The target is a putative pre-16S rRNA nuclease from Salinisphaeraceae.

Target sequence: MPDSGPPDVVLGFDFGMRRIGVAVGSGVSGSAQALTTLHHSGDGPDWAAVRRLVGEWRPQALVVGLPLLESGEEQPITGHARWFMRELGAQFNLPIHQADERFTSTEALARLRTERASGARRKRLSKGDTDAMAAQIILETWLISHRDG

Starting minibinder sequence: QELDVDEVLKVLNPNSITRLTFRVYDEIVDDEDEDESEEEKEKKASKLDDYFYALTSGKMDEEQLRELIRFLIENMSEEDREELRRMIRRNQ

In silico complex, binder last:
Amino acid sequence: MPDSGPPDVVLGFDFGMRRIGVAVGSGVSGSAQALTTLHHSGDGPDWAAVRRLVGEWRPQALVVGLPLLESGEEQPITGHARWFMRELGAQFNLPIHQADERFTSTEALARLRTERASGARRKRLSKGDTDAMAAQIILETWLISHRDG
Amino acid sequence: QELDVDEVLKVLNPNSITRLTFRVYDEIVDDEDEDESEEEKEKKASKLDDYFYALTSGKMDEEQLRELIRFLIENMSEEDREELRRMIRRNQ
């Protein structure tokens, strides 16, 4: 039976060389929430953990942030994100989309600056909390951009 | 005893090089050795970011690949070195 509406569940990823921030969102509501942060298992991404999240949430699509420079040029971490997208494609038979972080990066940075300005509490936040929040912002931005089309 | 770049290249493929890169990145960043400053760790991490990008984008030439392997050998754990030695022995 064809799906009569937007995808209900989407997982979003903020990929880095140490950790992966994960968020879950709804294509129907256009909202997302930070879910968790996965730490790499010495050999790279913890694919078992990624598989568990996909099995638990059963997303209809996956979204990966693409951290371009403001100019639109790539930087090393852009390539890291593209590599992760290819690996996701090898692991899952799901649509995989890229989210252009140029607009998202500005919003994520603004939120991180606000949390940093809260002083001592910033030092107690794990880097994992920040990664999952970044994934939320990435996914929210992507969902808003794709609600009309 | 000493790991040779050419011998290592014979036993590794692109996927195994990628995995080793993650392990060495982890070793560089998490190293609690007081002998290395944060600046030195940052320089190593930045170098590895550049290598990983070249590797995964398919734009790494032979010279860059050899430089990456040399860098990995210099910065990997003794456990990883021993694993590579075992792989090389099995290939011979």
């Amino acid at each position: 039976m064809p799906d009569s509406g937007p995808p209900d569940v989407v997982l979003g990823f903020d990929f880095g060389m140490r950790r992966i921030g994960v968020a879950v969102g709804s294509g129907v509501s256009g909202s997302a929430q930070a879910l968790t942060t996965l730490h790499h298992s010495g050999d790279g991404p913890d694919w078992a953990a990624v598989r568990r999240l996909v099995g638990e949430w059963r997303p209809q699509a996956l979204v990966v942030g693409l951290p371009l420079l403001e100019s639109g040029e790539e930087q090393p971490i852009t390539g890291h994100a593209r590599w992760f997208m290819r690996e996701l494609g090898a692991q899952f038979n799901l649509p995989i989309h890229q989210a252009d972080e140029r607009f998202t990066s500005t919003e994520a940075l603004a939120r991180l600056r606000t949390e940093r300005a809260s002083g001592a509490r910033r030092k107690r936040l794990s880097k994992g909390d920040t990664d999952a929040m970044a994934a939320q912002i990435i996914l929210e931005t992507w969902l808003i951009s794709h609600r009309d089309g | 005893q000493e790991l040779d770049v050419d011998e290592v290249l014979k036993v590794l493929n692109p996927n195994s090089i990628t995995r080793l890169t993650f392990r060495v990145y982890d070793e560089i960043v998490d190293d609690e050795d007081e002998d290395e400053s944060e600046e030195e760790k940052e320089k190593k991490a930045s170098k590895l970011d550049d290598y990983f990008y070249a590797l995964t984008s398919g734009k790494m030439d032979e010279e860059q690949l050899r430089e990456l392997i040399r860098f990995l050998i210099e910065n990997m754990s003794e456990e990883d070195r021993e694993e590579l030695r075992r792989m090389i022995r099995r290939n011979q």

Every structure and binding effect described here comes from prediction rather than measurement.

Introduced into the starting binder, Arg19 to Lys produces a predicted gain in binding. This position on the binder's second helix rests against the target's Asp43 with either side chain. Both offer a positive charge to an acidic neighbor, so the contacts don't explain the preference. Lys19 is carried forward.

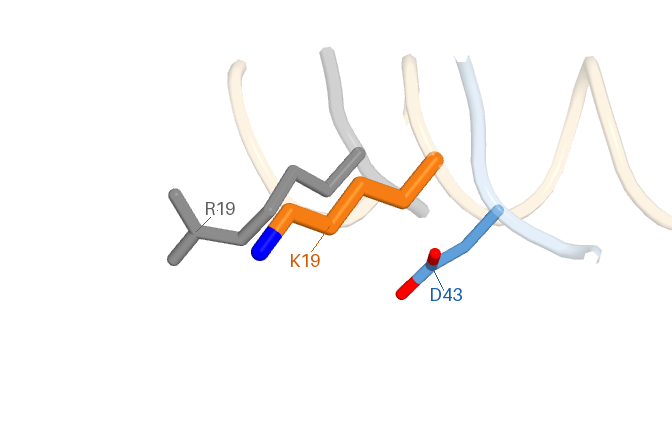
Binder Arg19 to Lys beside target Asp43, with the old side chain gray, the new one orange and the target blue. In every panel, a dashed line is a polar contact in that particular model; the text follows the consensus of the predictions, so the two can differ.

Should Phe22 to Leu and Asp30 to Asn be made next, recognition of the target is expected to deteriorate sharply. Both sit on helix 2, where Phe22 nestles among the target's Phe15, Met17, His40, Trp83 and the loop from Asp43 to Pro45, while Asp30 forms a salt bridge with target Arg18. The variant has no reliable bound structure. Losing the broad ring, the charge or both could be responsible.

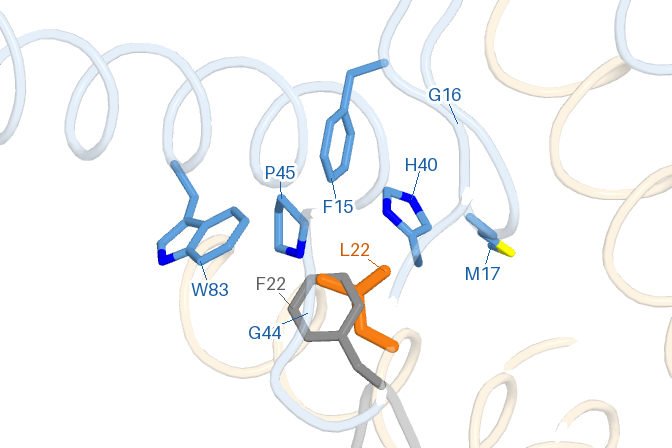
Binder Phe22 to Leu among target Phe15, Met17, His40, Pro45 and Trp83.

The variant with Arg23 to Asn, Tyr25 to Gln and Asp49 to Tyr probably binds far worse than the best design so far. Before the change, binder Arg23 shares a backbone hydrogen bond with target Gly42 and leans on Asp43, binder Tyr25 covers target Met17 and Arg18, and binder Asp49, on helix 3, meets target His80. The variant cannot be placed with confidence, so no single substitution can be blamed.

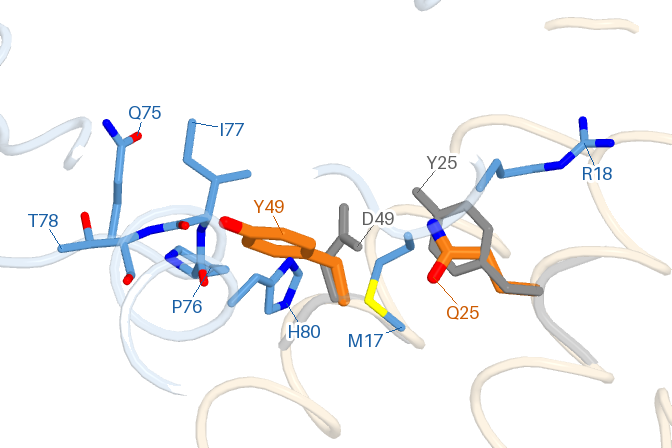
Binder Asp49 to Tyr and Tyr25 to Gln, with target Met17, Arg18, Pro76 and His80.

Combining Phe22 to Trp, Asp50 to Glu and Phe52 to Trp gives what looks, in the prediction, like a much poorer binder. On helix 3, Phe52 lies against the target's Met17, His80 and Trp83, while Asp50 only grazes target Pro76. Both phenylalanines share the target's Met17 and Trp83, so enlarging them together may crowd that patch, though there is no trustworthy complex to check.

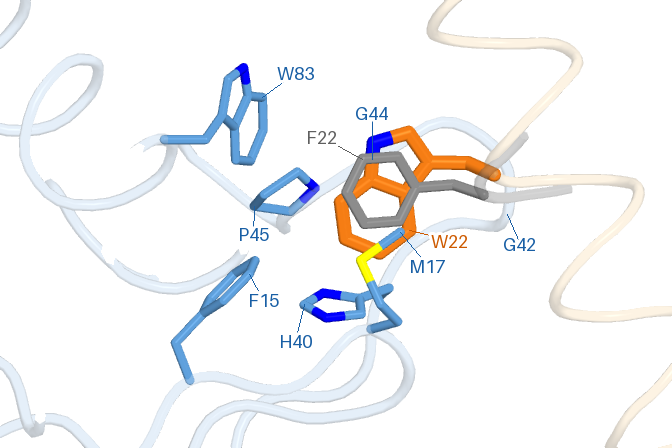
Binder Phe22 to Trp, with target Phe15, Met17, His40, Pro45 and Trp83.

With Thr21 to Val, Tyr25 to His and Asp26 to Asn in place on helix 2, the binder is predicted to bind worse. Position 21 makes no lasting contact either way. His25 keeps the tyrosine's contact with target Met17 but loses Arg18, and neutral Asn26 gives up a salt bridge to that same arginine. Binder Phe52 also slips off target Met17. A looser hold on this target loop plausibly explains the decline.

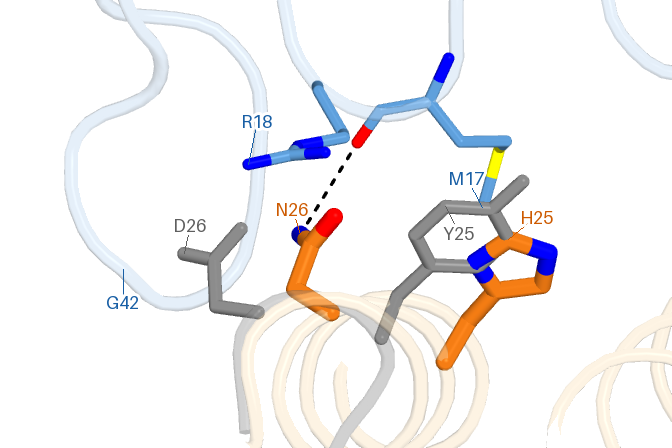
Binder Asp26 to Asn and Tyr25 to His near target Met17, Arg18 and Gly42.

Lys19 to Leu, Phe22 to His and Asp50 to Phe together are computed to reduce affinity greatly. They remove the positive charge beside target Asp43, put a smaller, more polar ring into the largely hydrophobic pocket around binder position 22, and add bulk near target Pro76. Any of these might matter, and no dependable binding arrangement emerges.

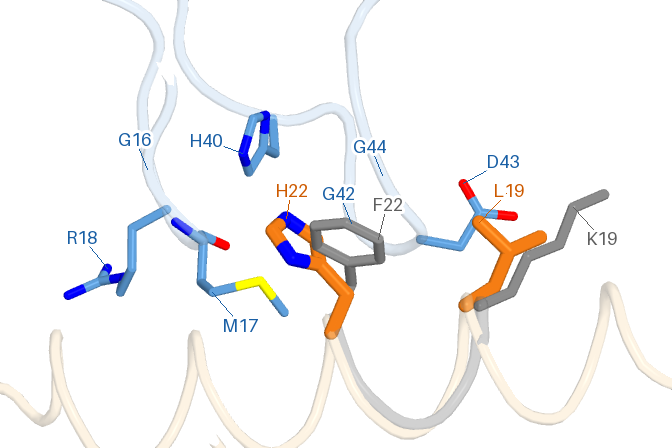
Binder Phe22 to His and Lys19 to Leu, with target Met17, His40 and Asp43.

Introduced alone into the best design so far, Phe52 to Trp produces a large loss in predicted binding, leaving the binder's placement uncertain. In this sequence, the larger ring apparently cannot take over the phenylalanine's seat on target Met17, His80 and Trp83. Lys19 remains the only change retained.

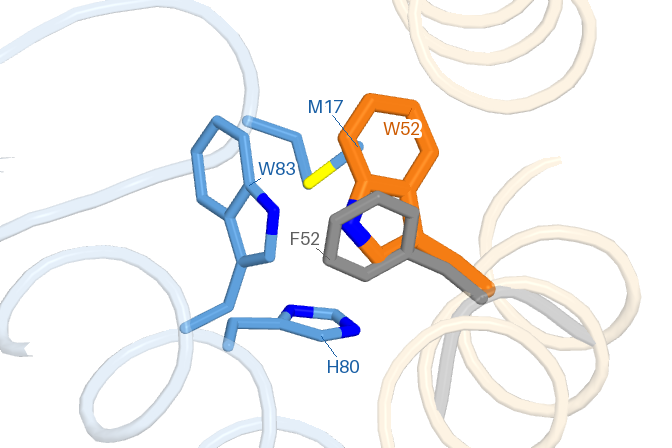
Binder Phe52 to Trp beside target Met17, His80 and Trp83.

Make Thr18 to Ile and Val29 to Glu, both on helix 2, and recognition is expected to improve. Val29 simply rests on target Arg18, whereas Glu29 keeps that contact and adds a salt bridge. There are costs: binder Tyr25 loses its packing on the arginine, binder Asp26 and Asp30 lose their bridges to it, and Ile18 touches target Trp83 more lightly than threonine does. The new charge pair may outweigh these, although neither substitution is tested alone. Both are kept.

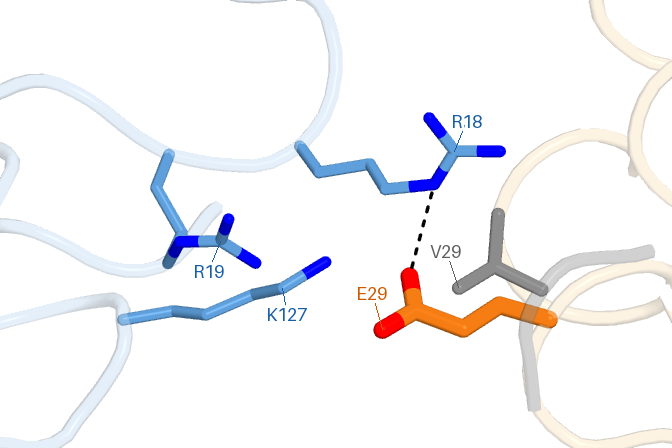
Binder Val29 to Glu, with target Arg18, Arg19 and Lys127.

The variant carrying Phe22 to Lys, Tyr53 to His and Thr56 to Glu binds far worse, according to the prediction. On helix 3, Tyr53 hydrogen-bonds to target Glu74 and lies over Pro76 and Gly79. Binder Thr56 sits against target Trp83, with a backbone hydrogen bond to Arg86. The new contacts are unresolved, but placing charges at positions 22 and 56, against mostly nonpolar surface, is likely to be costly.

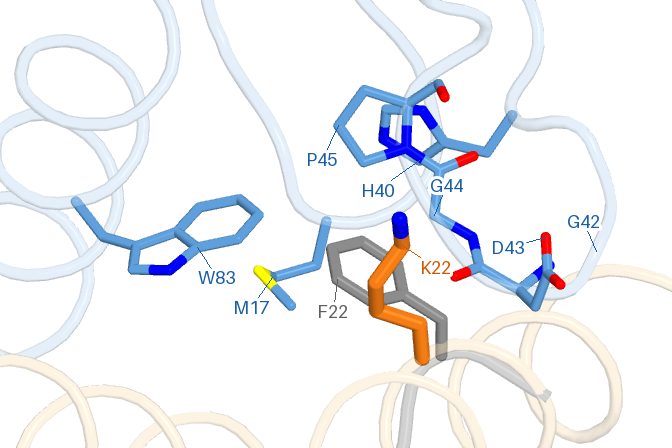
Binder Phe22 to Lys among target Met17, His40, Asp43, Pro45 and Trp83.

The pairing of Phe22 to Leu with Thr56 to Glu looks like a much weaker binder in the modelling, with no convincing fit to the target. Both original residues touch target Trp83. Leucine is hydrophobic but lacks a flat aromatic face, and glutamate is longer than threonine and charged, so either could disturb the packing there.

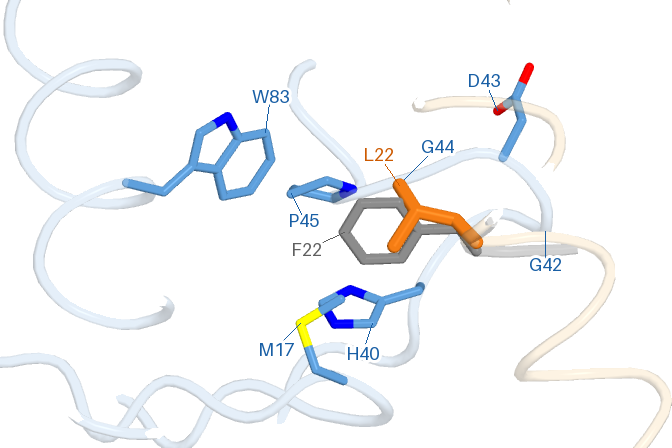
Binder Phe22 to Leu, with target Met17, His40, Gly44, Pro45 and Trp83.

With Glu29 to Leu and Phe52 to Leu in place, modelled binding falls steeply. The first removes the charge that pairs with target Arg18, and the second removes the ring lying on target Met17, His80 and Trp83. Both are plausible causes, and the predicted complex is too uncertain to separate them.

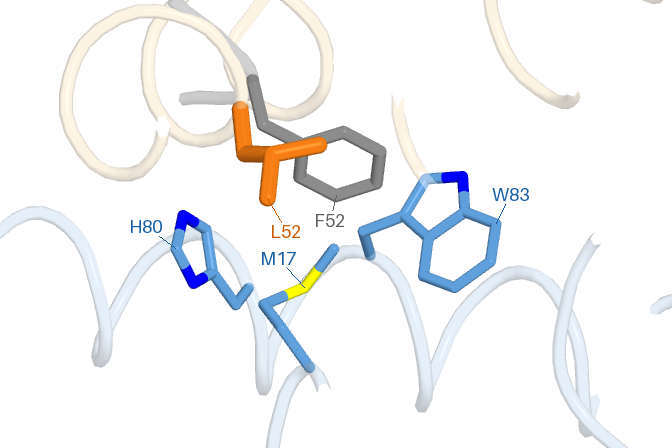
Binder Phe52 to Leu beside target Met17, His80 and Trp83.

The combination of Asp26 to Gly, Phe52 to Trp and Leu55 to Phe is predicted to enhance affinity. Trp52 retains the contacts with target Met17, His80 and Trp83 and also reaches Gly79, donating a hydrogen bond to its backbone, which a phenylalanine ring cannot do. Position 26 only skims the target before and after, and position 55 on helix 3 never settles against it.

Elsewhere, binder Ile18 closes onto target Trp83, binder Tyr25 hydrogen-bonds to target His80, and binder Asp30 regains its bridge to target Arg18. Binder Arg23 loses its backbone bond to target Gly42, and binder Asp49 loses its packing and backbone bond with target His80. Since Phe52 to Trp fares so badly alone, its value seems to depend on context, supplied perhaps by Gly26, Phe55 or the earlier Ile18 and Glu29. All three new substitutions are carried forward.

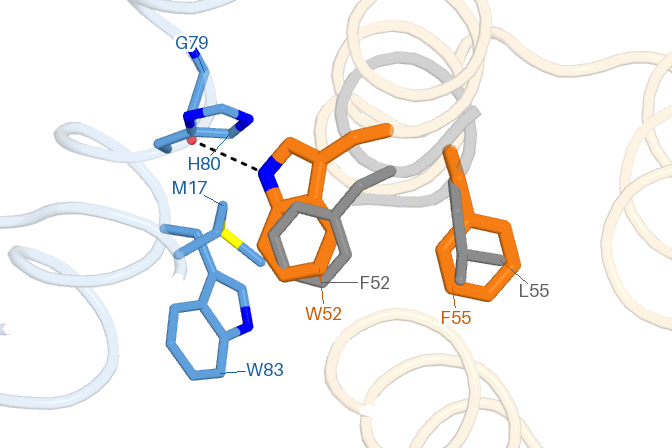
Binder Phe52 to Trp and Leu55 to Phe, with target Met17, Gly79, His80 and Trp83.

Introduced into this design, Asp49 to Lys and Asp50 to Ala produce a large predicted loss in binding. Asp49 at this stage touches target Ile77 and hydrogen-bonds to His80, while binder Asp50 merely brushes target Pro76. Reversing the charge beside His80 is the likelier culprit, but the substitutions come together and yield no clear bound structure.

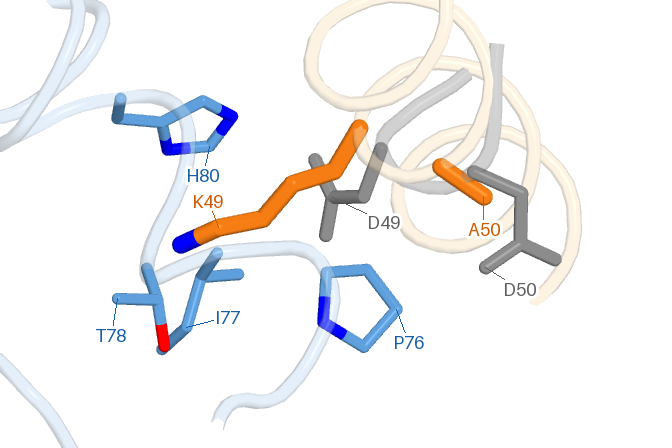
Binder Asp49 to Lys and Asp50 to Ala near target Pro76, Ile77, Thr78 and His80.

Should Ser37 to Thr, Asp50 to Glu and Ser57 to Glu be made, recognition is predicted to improve. Loop position 37 has no steady contact in either form. On helix 3, the longer Glu50 settles against target Pro76, and Glu57 forms a salt bridge with target Arg86 where serine has no lasting partner. These additions may more than repay the loss of a bridge between binder Glu29 and target Lys127. This becomes the best design so far.

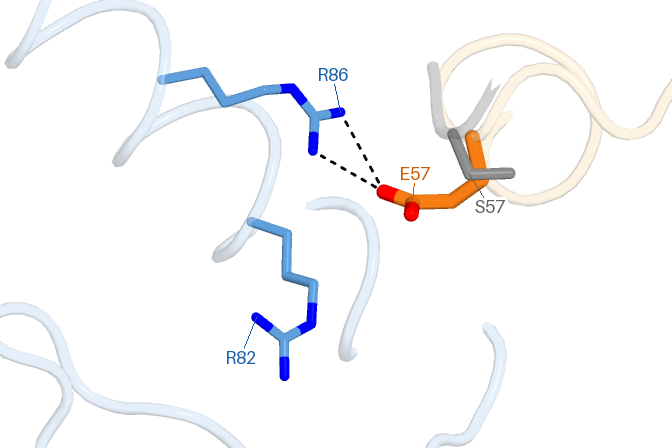
Binder Ser57 to Glu, with target Arg82 and Arg86.

The variant with Lys10 to Arg, Glu34 to Pro and Gln64 to Ile is expected to bind about equally well. These positions lie in helix 1, a loop and helix 4, and none engages the target before or after. Binder Glu29 recovers its bridge to target Lys127, and binder Glu57 gains contact with target Gly79 and Arg82, yet no net benefit appears. The substitutions are not kept.

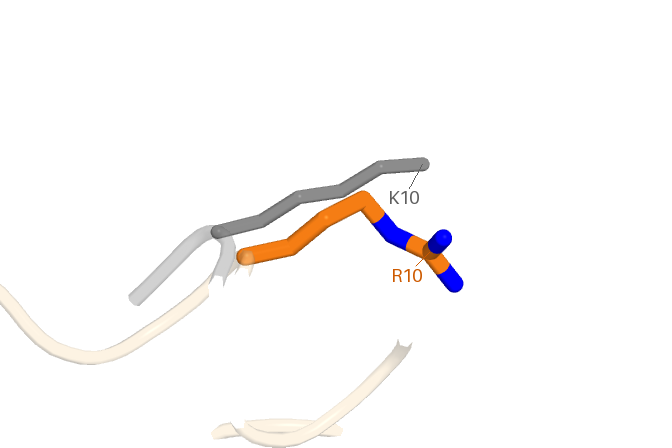
Binder Lys10 to Arg, with no target residue near enough to draw.

The Arg23 to Gln variant looks like a worse binder in the prediction. Arginine lies against target Asp43, whereas the shorter, neutral glutamine makes only glancing contact with Gly42 and Asp43. That suggests reach, positive charge or both are useful beside this acidic loop.

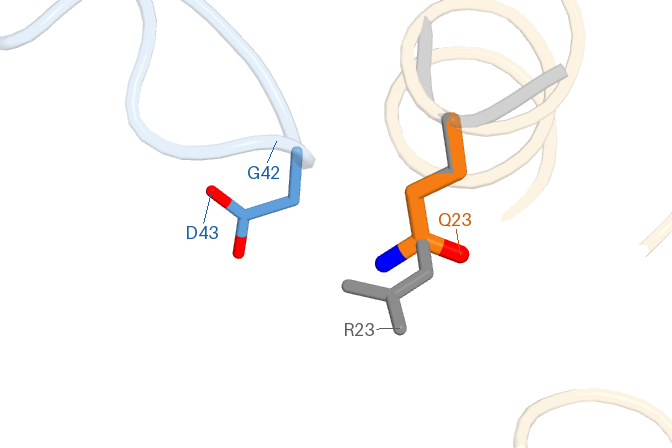
Binder Arg23 to Gln beside target Gly42 and Asp43.

The best design overall is therefore the one that adds Thr37, Glu50 and Glu57 to the earlier Ile18, Lys19, Gly26, Glu29, Trp52 and Phe55. It is predicted to bind far better than the starting design, with a confidently modelled interface.

Final sequence: QELDVDEVLKVLNPNSIIKLTFRVYGEIEDDEDEDETEEEKEKKASKLDEYWYAFTEGKMDEEQLRELIRFLIENMSEEDREELRRMIRRNQ

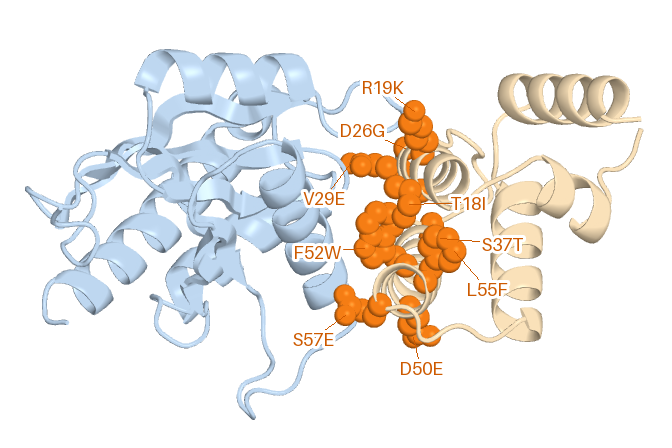
The whole final complex, with the target pale blue, the binder pale orange and the side chains that differ from the start as orange spheres.

Against this target, the predictions favor an aromatic center on binder helices 2 and 3. Phe22 fills the pocket lined by target Phe15, Met17, His40, Pro45 and Trp83. Position 52 appears to want a ring too: phenylalanine, or tryptophan when accompanied by the other retained changes. Binder Tyr25 and Tyr53 combine packing with hydrogen bonds to target His80 and Glu74, respectively, while binder Ile18 and Thr56 rest on target Trp83.

Around that center, they favor complementary polar side chains: binder Lys19 and Arg23 by target Asp43, acids at 29 and 30 for target Arg18, Asp49 for target His80, and Glu57 for target Arg86, with binder Glu50 reaching target Pro76. They argue against trading Arg23 for a shorter neutral residue or treating Trp52 as an improvement on its own. Replacing Phe22, Tyr25 or Asp49, or putting a charge at 56, also looks risky: every variant that does so loses predicted binding, although each carries other substitutions too.